# Minibinder substitutions against a bacterial DUF1828 domain-containing protein

Target sequence: MDRFLNLIKESFDGKIDIYPRREGLFQLILPVFYEDGDMVDVYIRQSPDNKEKIRISDCGMTLMRLSYTYDISSPSGEKIFETILSQNGTLNQDGNLYLESTPELIYQNIMQFIGCQQKICTMRL

Starting binder: SIEEEVKKLIKEAIEKLFEIGKEIYKEPESEEKKEKLERILEIARLLSIILEDPDGDFDLEEVAKIARKFLNGDDDKEILKALRKVV

Folding the sequences together gives this model.
Amino acid sequence: MDRFLNLIKESFDGKIDIYPRREGLFQLILPVFYEDGDMVDVYIRQSPDNKEKIRISDCGMTLMRLSYTYDISSPSGEKIFETILSQNGTLNQDGNLYLESTPELIYQNIMQFIGCQQKICTMRL
Amino acid sequence: SIEEEVKKLIKEAIEKLFEIGKEIYKEPESEEKKEKLERILEIARLLSIILEDPDGDFDLEEVAKIARKFLNGDDDKEILKALRKVV
């Protein structure tokens, strides 16, 4: 795991921090924010499905915050939401959004995940 | 199984947190509103960490107890304190 953390820091030219939340789970400190000014929720861990991969996830926070202002359960809301996930290679498990990445693609996939979160946040507009 | 019961309790708790957050969001802007939303979000985050980590070494009986207390209306400050000890 330390190798992955070092790779991520190097990929962002040292401009991000990585904060341990618990054993095996780390939060990325990124200058990207929800509409209320809170930093977006981006976490990494070793993938439970493949120890050679990194899981990037949001701990359910993107959907929870969207629910304050938008009815995702509507037929059109669900379709738009699923389209955004599909176009960004992002999966949804019980409201937790995630993406699996190899170490070599970690920068691109962190940025893709953040982009997906931002697209979902704009559904309320 | 205890794992499936805990998962069900967590999902129910998160659904309740969604509803509570929606109601708090409707309040006039204030520091109190912000603090209430932050607590609700942190509780949901901690529960989601448990839900997403099936191989985690969590005290599932304690998690179930906390989730049941939350569902029964216990104070969310005490729920958050208890969850921080488990997660």

All structures and binding effects here are predicted from computer-generated interfaces, not measured.

## E42R/D57F

Is E42R/D57F worth making in the binder?

Probably not; binding is predicted to fall sharply. In the template, the best design so far, Glu42 on helix 2 forms a salt bridge with target Arg21, and loop residue Asp57 grazes target Arg22. The mutant cannot be placed reliably on the target. Replacing an acid with arginine near Arg21 may cause repulsion, though either substitution could be responsible. The template stays.

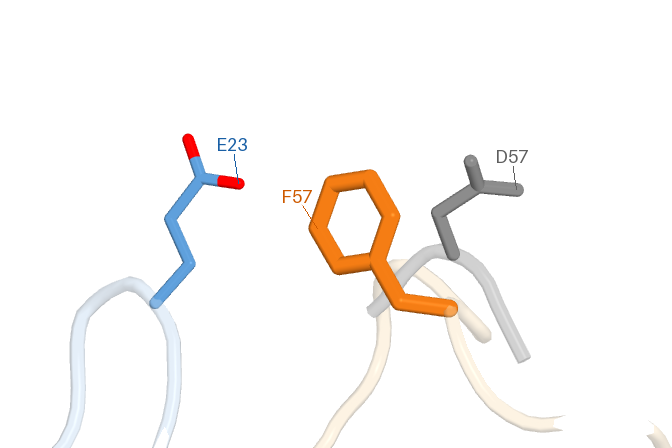
D57F near target Glu23, with the old side chain in gray, the new one in orange and target residues in blue. In every panel, a dashed line is a polar contact in that particular model; a bond that most other predictions lack is treated as absent in the text.

## L17Q/D53E

Is the L17Q/D53E mutant expected to lose affinity for the target?

Yes, a loss is predicted. Binder Leu17, on helix 1, brushes target Met64, while loop residue Asp53 forms salt bridges with target Arg22 and Arg45. The mutant's placement is uncertain. Glutamate keeps the charge but may be too long, or polar glutamine may suit a leucine site poorly. Neither is kept.

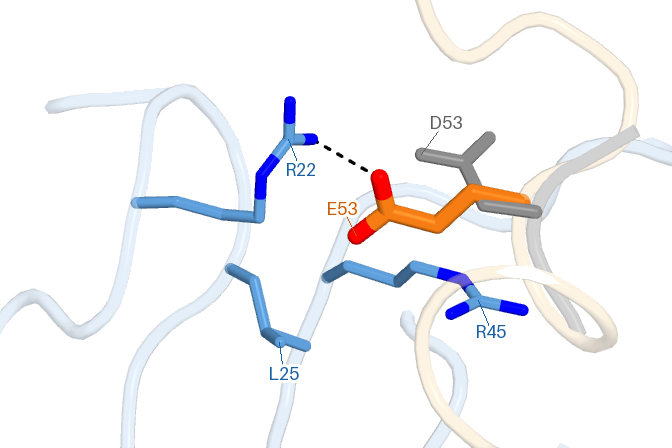
D53E with target Arg22, Leu25 and Arg45.

## L37Y/F58Q

Does L37Y/F58Q enhance predicted binding?

No, it greatly reduces it. Binder Leu37, on helix 2, rests against target Tyr68, and loop residue Phe58 against target Arg22. No dependable complex emerges. Both substitutions add polarity at hydrophobic side chains, which may be the cost, and the pair is dropped.

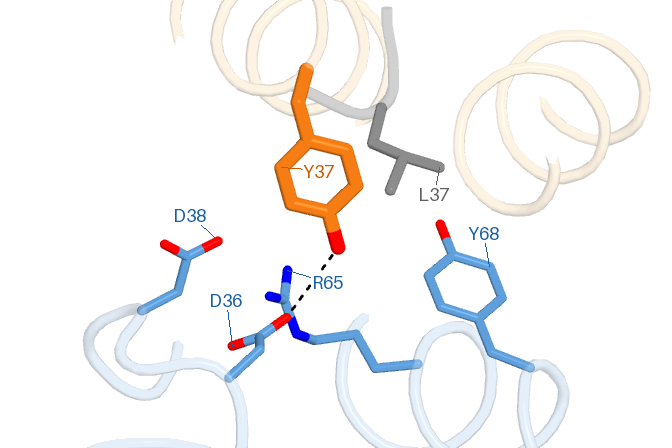
L37Y with target Asp36, Asp38, Arg65 and Tyr68.

## L17Y

Is L17Y a help, a hindrance or neither for binding?

A major hindrance, by prediction. Binder Leu17 only skims target Met64, yet Tyr17 leaves the complex without a reliable arrangement. So light a contact does not explain the loss; perhaps the position needs a compact, nonpolar side chain. Leu17 stays.

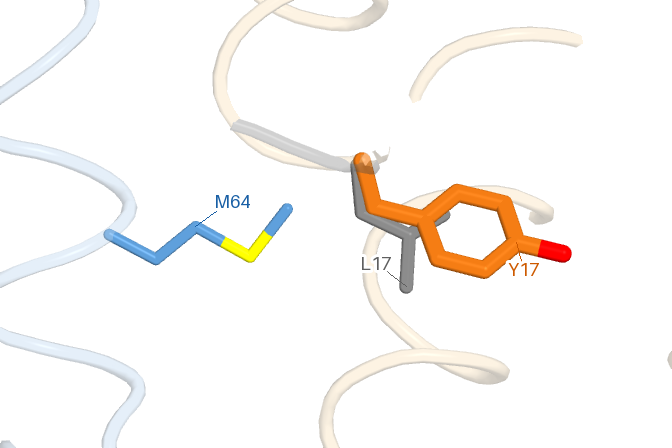
L17Y beside target Met64.

## F18Y/F58Y

Would F18Y/F58Y be worth making?

Probably, yes. A gain in binding is predicted. On helix 1, Tyr18 keeps phenylalanine's contacts with target Leu63, Met64 and Ser67, and its hydroxyl adds a hydrogen bond to the Met64 backbone. Binder Tyr58 lies against target Arg22, as Phe58 does. Keeping the rings while adding hydroxyls seems to suit these partly polar surfaces, although neither substitution can be credited alone. This mutant becomes the template.

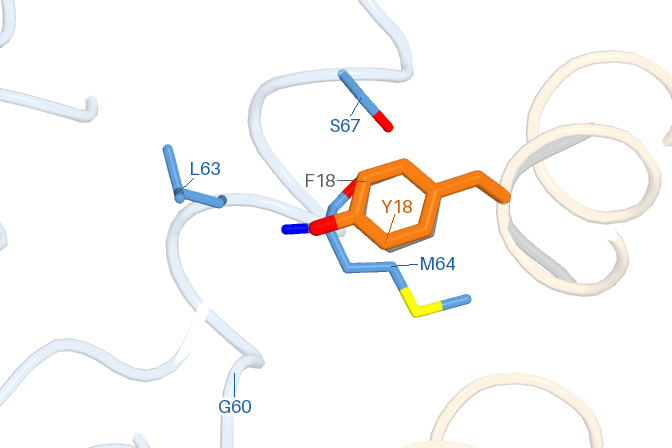
F18Y with target Gly60, Leu63, Met64 and Ser67.

## G21I/K22L

Is G21I/K22L expected to cost affinity?

Yes, a large loss is predicted. On helix 1, Gly21 lightly meets target Tyr68 and Lys22 leans on target Ser67. The mutant has no trustworthy bound position. Isoleucine may crowd a spot that glycine leaves open, or leucine may be a poor substitute for flexible, charged lysine. Both are discarded.

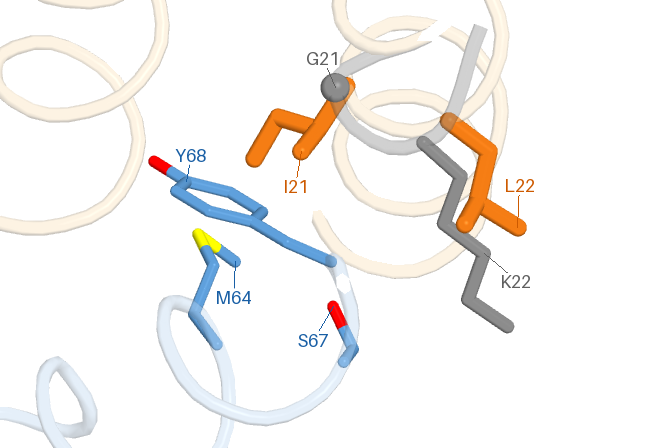
G21I/K22L with target Met64, Ser67 and Tyr68.

## A44G/L46N

Does A44G/L46N enhance binding in the model?

Yes, it enhances predicted binding. On helix 2, Ala44 sits against target Met64, whereas Gly44 only brushes Cys59, Met61 and Met64. Binder Leu46 grazes target Arg21, but Asn46 hydrogen-bonds to it.

Elsewhere, binder Leu17 gains contact with Met64, Ile49 with Arg21, and Asp53 a salt bridge with Arg22. Binder Tyr18 loses its hydrogen bond and Leu63 contact, and Glu52 a bridge to target Arg45. The gain may reflect a polar partner for Arg21, a resettled helix, or both. This becomes the template.

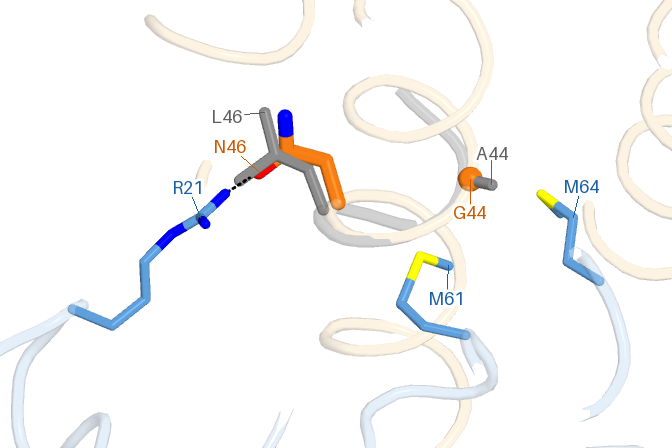
A44G/L46N with target Arg21, Met61 and Met64.

## E42D

What is the verdict on E42D: help, hindrance or neither?

Neither, really; predicted binding is about the same. Binder Glu42 bridges to target Arg21, while the shorter Asp42 makes no lasting target contact. The bridge itself appears dispensable, at least while the negative charge remains. The template keeps Glu42.

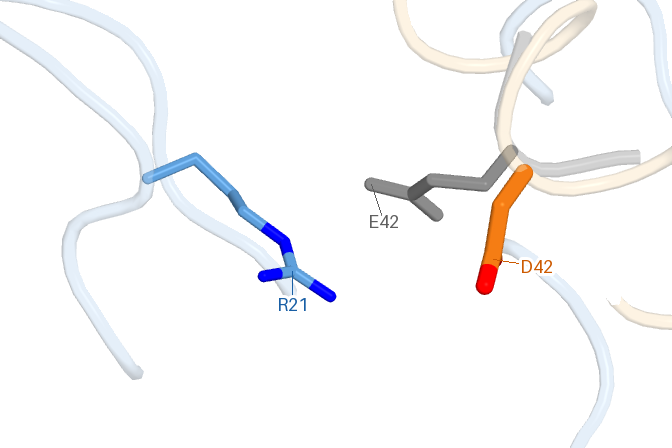
E42D near target Arg21.

## R45D/L51K

Is R45D/L51K worth a try?

Probably not; binding is predicted to drop steeply. Binder Arg45, on helix 2, bridges to target Asp41 and engages Tyr43 and Met61, despite lying near target Arg21 and Arg65. Binder Leu51 touches target Asp94. The mutant cannot be positioned with confidence. An acid facing Asp41 plausibly repels it, though Lys51 may contribute. The template is unchanged.

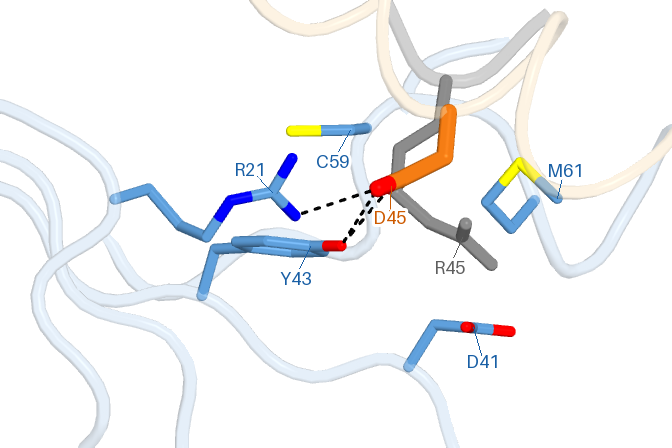
R45D with target Arg21, Asp41, Tyr43, Cys59 and Met61.

## L41E

Is the L41E mutant expected to lose affinity?

No, it is predicted to gain affinity. On helix 2, Leu41 nestles against target Met61, Met64, Arg65 and Tyr68. Glu41 still touches both methionines and Tyr68, and adds a salt bridge with Arg65 and a hydrogen bond to Tyr68. Its carbon stem apparently fills leucine's role while its tip finds polar partners, outweighing the nearby negative charge of target Asp38.

Binder Ile40 now meets Met64 as Leu17 lets go. Binder Arg45 gains contact with Cys59 and loses both its Tyr43 hydrogen bond and its closeness to Arg65. This mutant becomes the template.

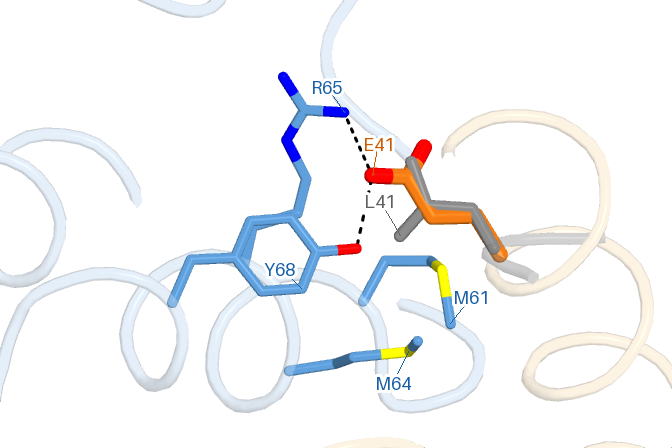
L41E with target Met61, Met64, Arg65 and Tyr68.

## K22L/I49M

Does K22L/I49M improve predicted binding?

No, it reduces it substantially. Binder Lys22 touches target Ser67 and Tyr68, but Leu22 keeps only Tyr68. On helix 2, Met49 retains isoleucine's contacts with target Leu25 and Cys59 but loses Arg21, and binder Asn46 loses its hydrogen bond to that arginine. K22L appears in both this mutant and G21I/K22L, which makes it suspect without isolating it. Neither substitution is kept.

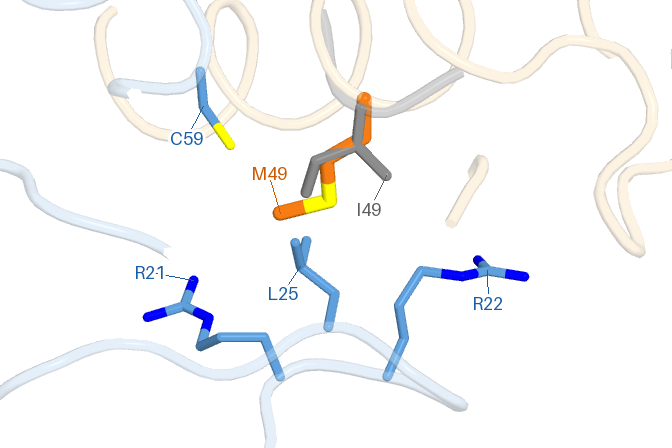
I49M with target Arg21, Arg22, Leu25 and Cys59.

## I40R

Would I40R help binding, hinder it or do neither?

It is predicted to hinder. Ile40, on helix 2, fits against target Met64, which Arg40 only grazes. Binder Glu41 also loses contact with Met61 and Met64, and binder Arg45 trades Cys59 for Tyr43. Although Leu17 regains Met64, a charged side chain seems to loosen the fit around the methionines. Ile40 stays.

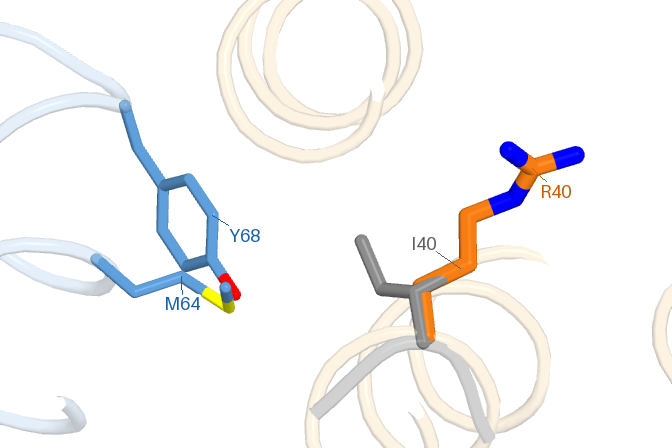
I40R with target Met64 and Tyr68.

## Y25F

Is there anything to gain from Y25F?

Not for binding; little change is expected. On helix 1, Phe25 rests against target Tyr68 and Thr69 just as Tyr25 does, suggesting that the ring makes the contact and the hydroxyl adds little. The template keeps Tyr25.

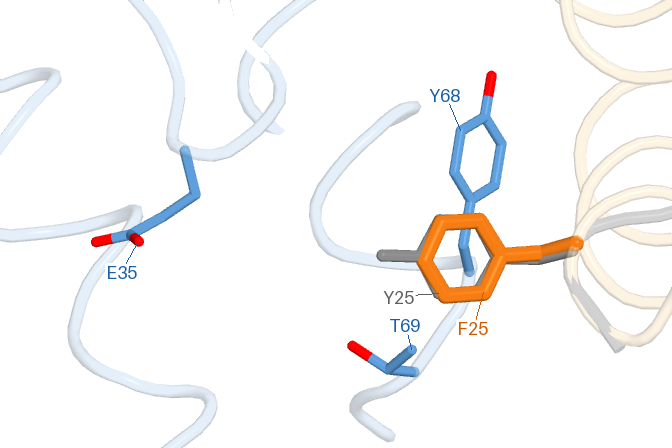
Y25F with target Glu35, Tyr68 and Thr69.

## L37F/E52D

Is L37F/E52D expected to lose affinity?

No, predicted affinity is preserved. Binder Phe37 meets target Tyr68 as leucine does. On helix 2, Asp52 keeps glutamate's salt bridge with target Arg55 and contact with Asn96, and exchanges a hydrogen bond to Ser57 for a bridge to target Arg45. The exchange may roughly balance. The template stands.

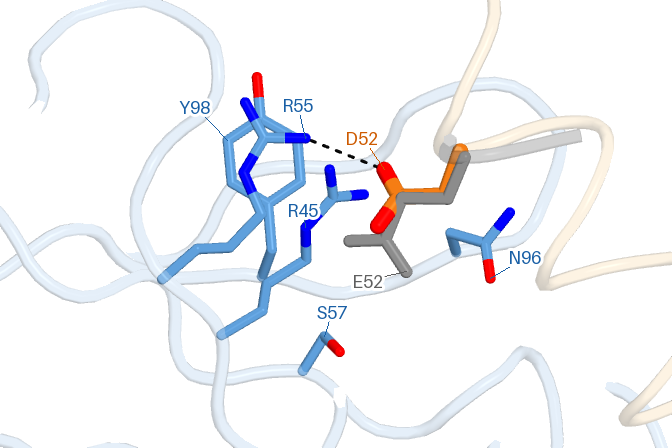
E52D with target Arg45, Arg55, Ser57, Asn96 and Tyr98.

## L37F/D55G

Does L37F/D55G enhance predicted binding?

No, it is essentially unaltered. Binder Phe37 again touches target Tyr68, and loop position 55 has no persistent target contact as aspartate or glycine. Binder Glu52 gains a salt bridge with target Arg45, while Asp53 loses one with Arg22. Position 37 seems to accept either hydrophobic side chain. Neither substitution is carried forward.

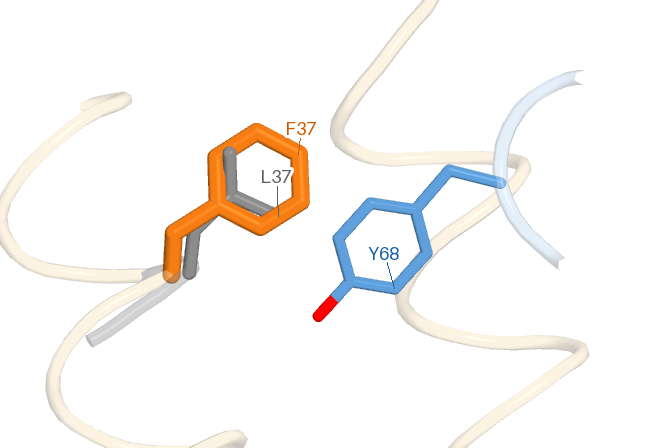
L37F beside target Tyr68.

## E42L

Is E42L a help, a hindrance or neither?

A hindrance, the model predicts. Binder Leu42 gives up the bridge to target Arg21 and makes no steady contact in return. Binder Asn46 also loses its Arg21 hydrogen bond, Glu41 loses Met61, and Arg45 swaps Cys59 for Tyr43. Since Asp42 is tolerated without the bridge, negative charge near Arg21 may matter more than direct pairing. Glu42 stays.

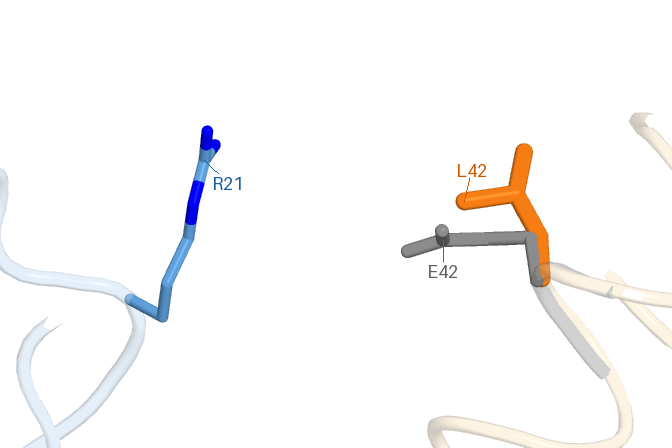
E42L near target Arg21.

## Y18R/R45T

Would Y18R/R45T be worthwhile?

Probably not; binding is predicted to fall. Binder Arg18 touches target Ser67 but loses tyrosine's hold on Leu63 and Met64. Binder Thr45 forfeits the bridge to target Asp41 and only skims Arg21, Tyr43, Cys59 and Met61. The binder's Glu42 bridge also disappears. Both sites lose contacts, so either could account for the decline. The template is retained.

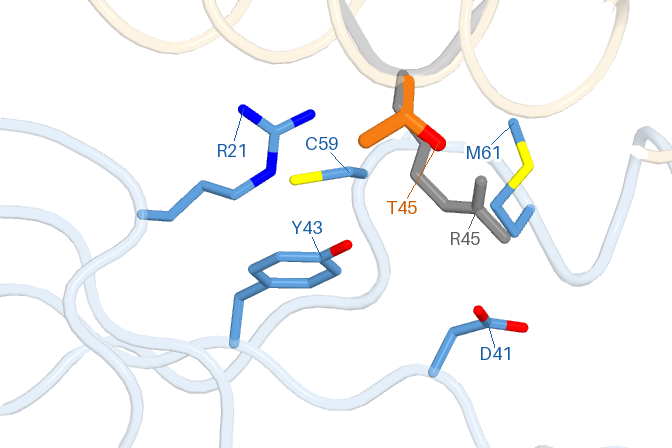
R45T with target Arg21, Asp41, Tyr43, Cys59 and Met61.

## Y18F/R45H

Is Y18F/R45H expected to cost affinity?

Yes, a large loss is predicted. Binder Phe18 keeps tyrosine's contacts. His45 touches target Cys59 and Met61 and hydrogen-bonds to Tyr43, but lacks arginine's bridge to Asp41. The bridges from binder Glu41 to Arg65 and Glu42 to Arg21 also vanish, while binder Lys7 gains one with target Asp94. The lost charge pairs point toward His45, although it is not tested alone. Neither substitution is kept.

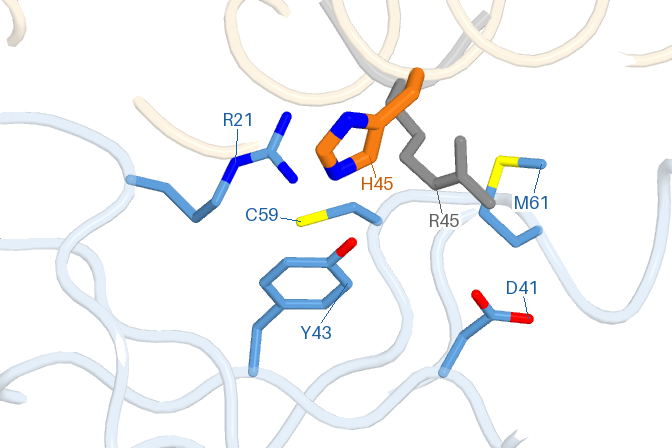
R45H with target Arg21, Asp41, Tyr43, Cys59 and Met61.

## The final design

The best design carries F18Y/L41E/A44G/L46N/F58Y. It is predicted to bind far better than the starting binder, and its interface is modelled with confidence.

Final binder: SIEEEVKKLIKEAIEKLYEIGKEIYKEPESEEKKEKLERIEEIGRNLSIILEDPDGDYDLEEVAKIARKFLNGDDDKEILKALRKVV

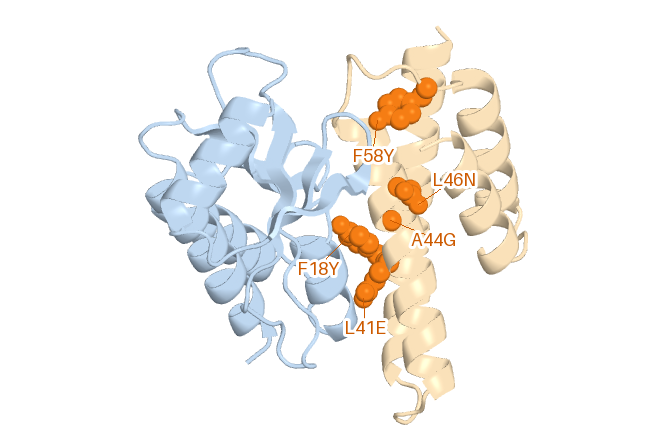
The final complex, with the target in pale blue, the binder in pale orange and side chains that differ from the start as orange spheres.

## What this target wants from a binder

Along the target's helical surface, from Met61 to Thr69, the predictions favor aromatic rings at binder positions 18 and 25 and hydrophobic side chains at 37 and 40. At 41 they favor glutamate, which both fits against the methionines and pairs with Arg65, the only gain traced to a single substitution.

Facing the target's arginine-rich strands, they favor acids at binder positions 42, 52 and 53, with either length tolerated at 42 and apparently at 52. Binder Arg45 supplies a positive partner for target Asp41, and every mutant replacing it fares worse, though each carries a second substitution. Tyr58 against target Arg22 is favored together with Tyr18, and Asn46 against Arg21 together with Gly44. Binder Ser48 and Ile49 cover target Cys59, while Lys11 and Leu51 meet target Asp94.

The predictions argue against tyrosine at binder position 17, arginine at 40 and leucine at 42. On evidence from paired substitutions only, they also discourage bulk at 21 and replacing Lys22, Arg45 or Ile49.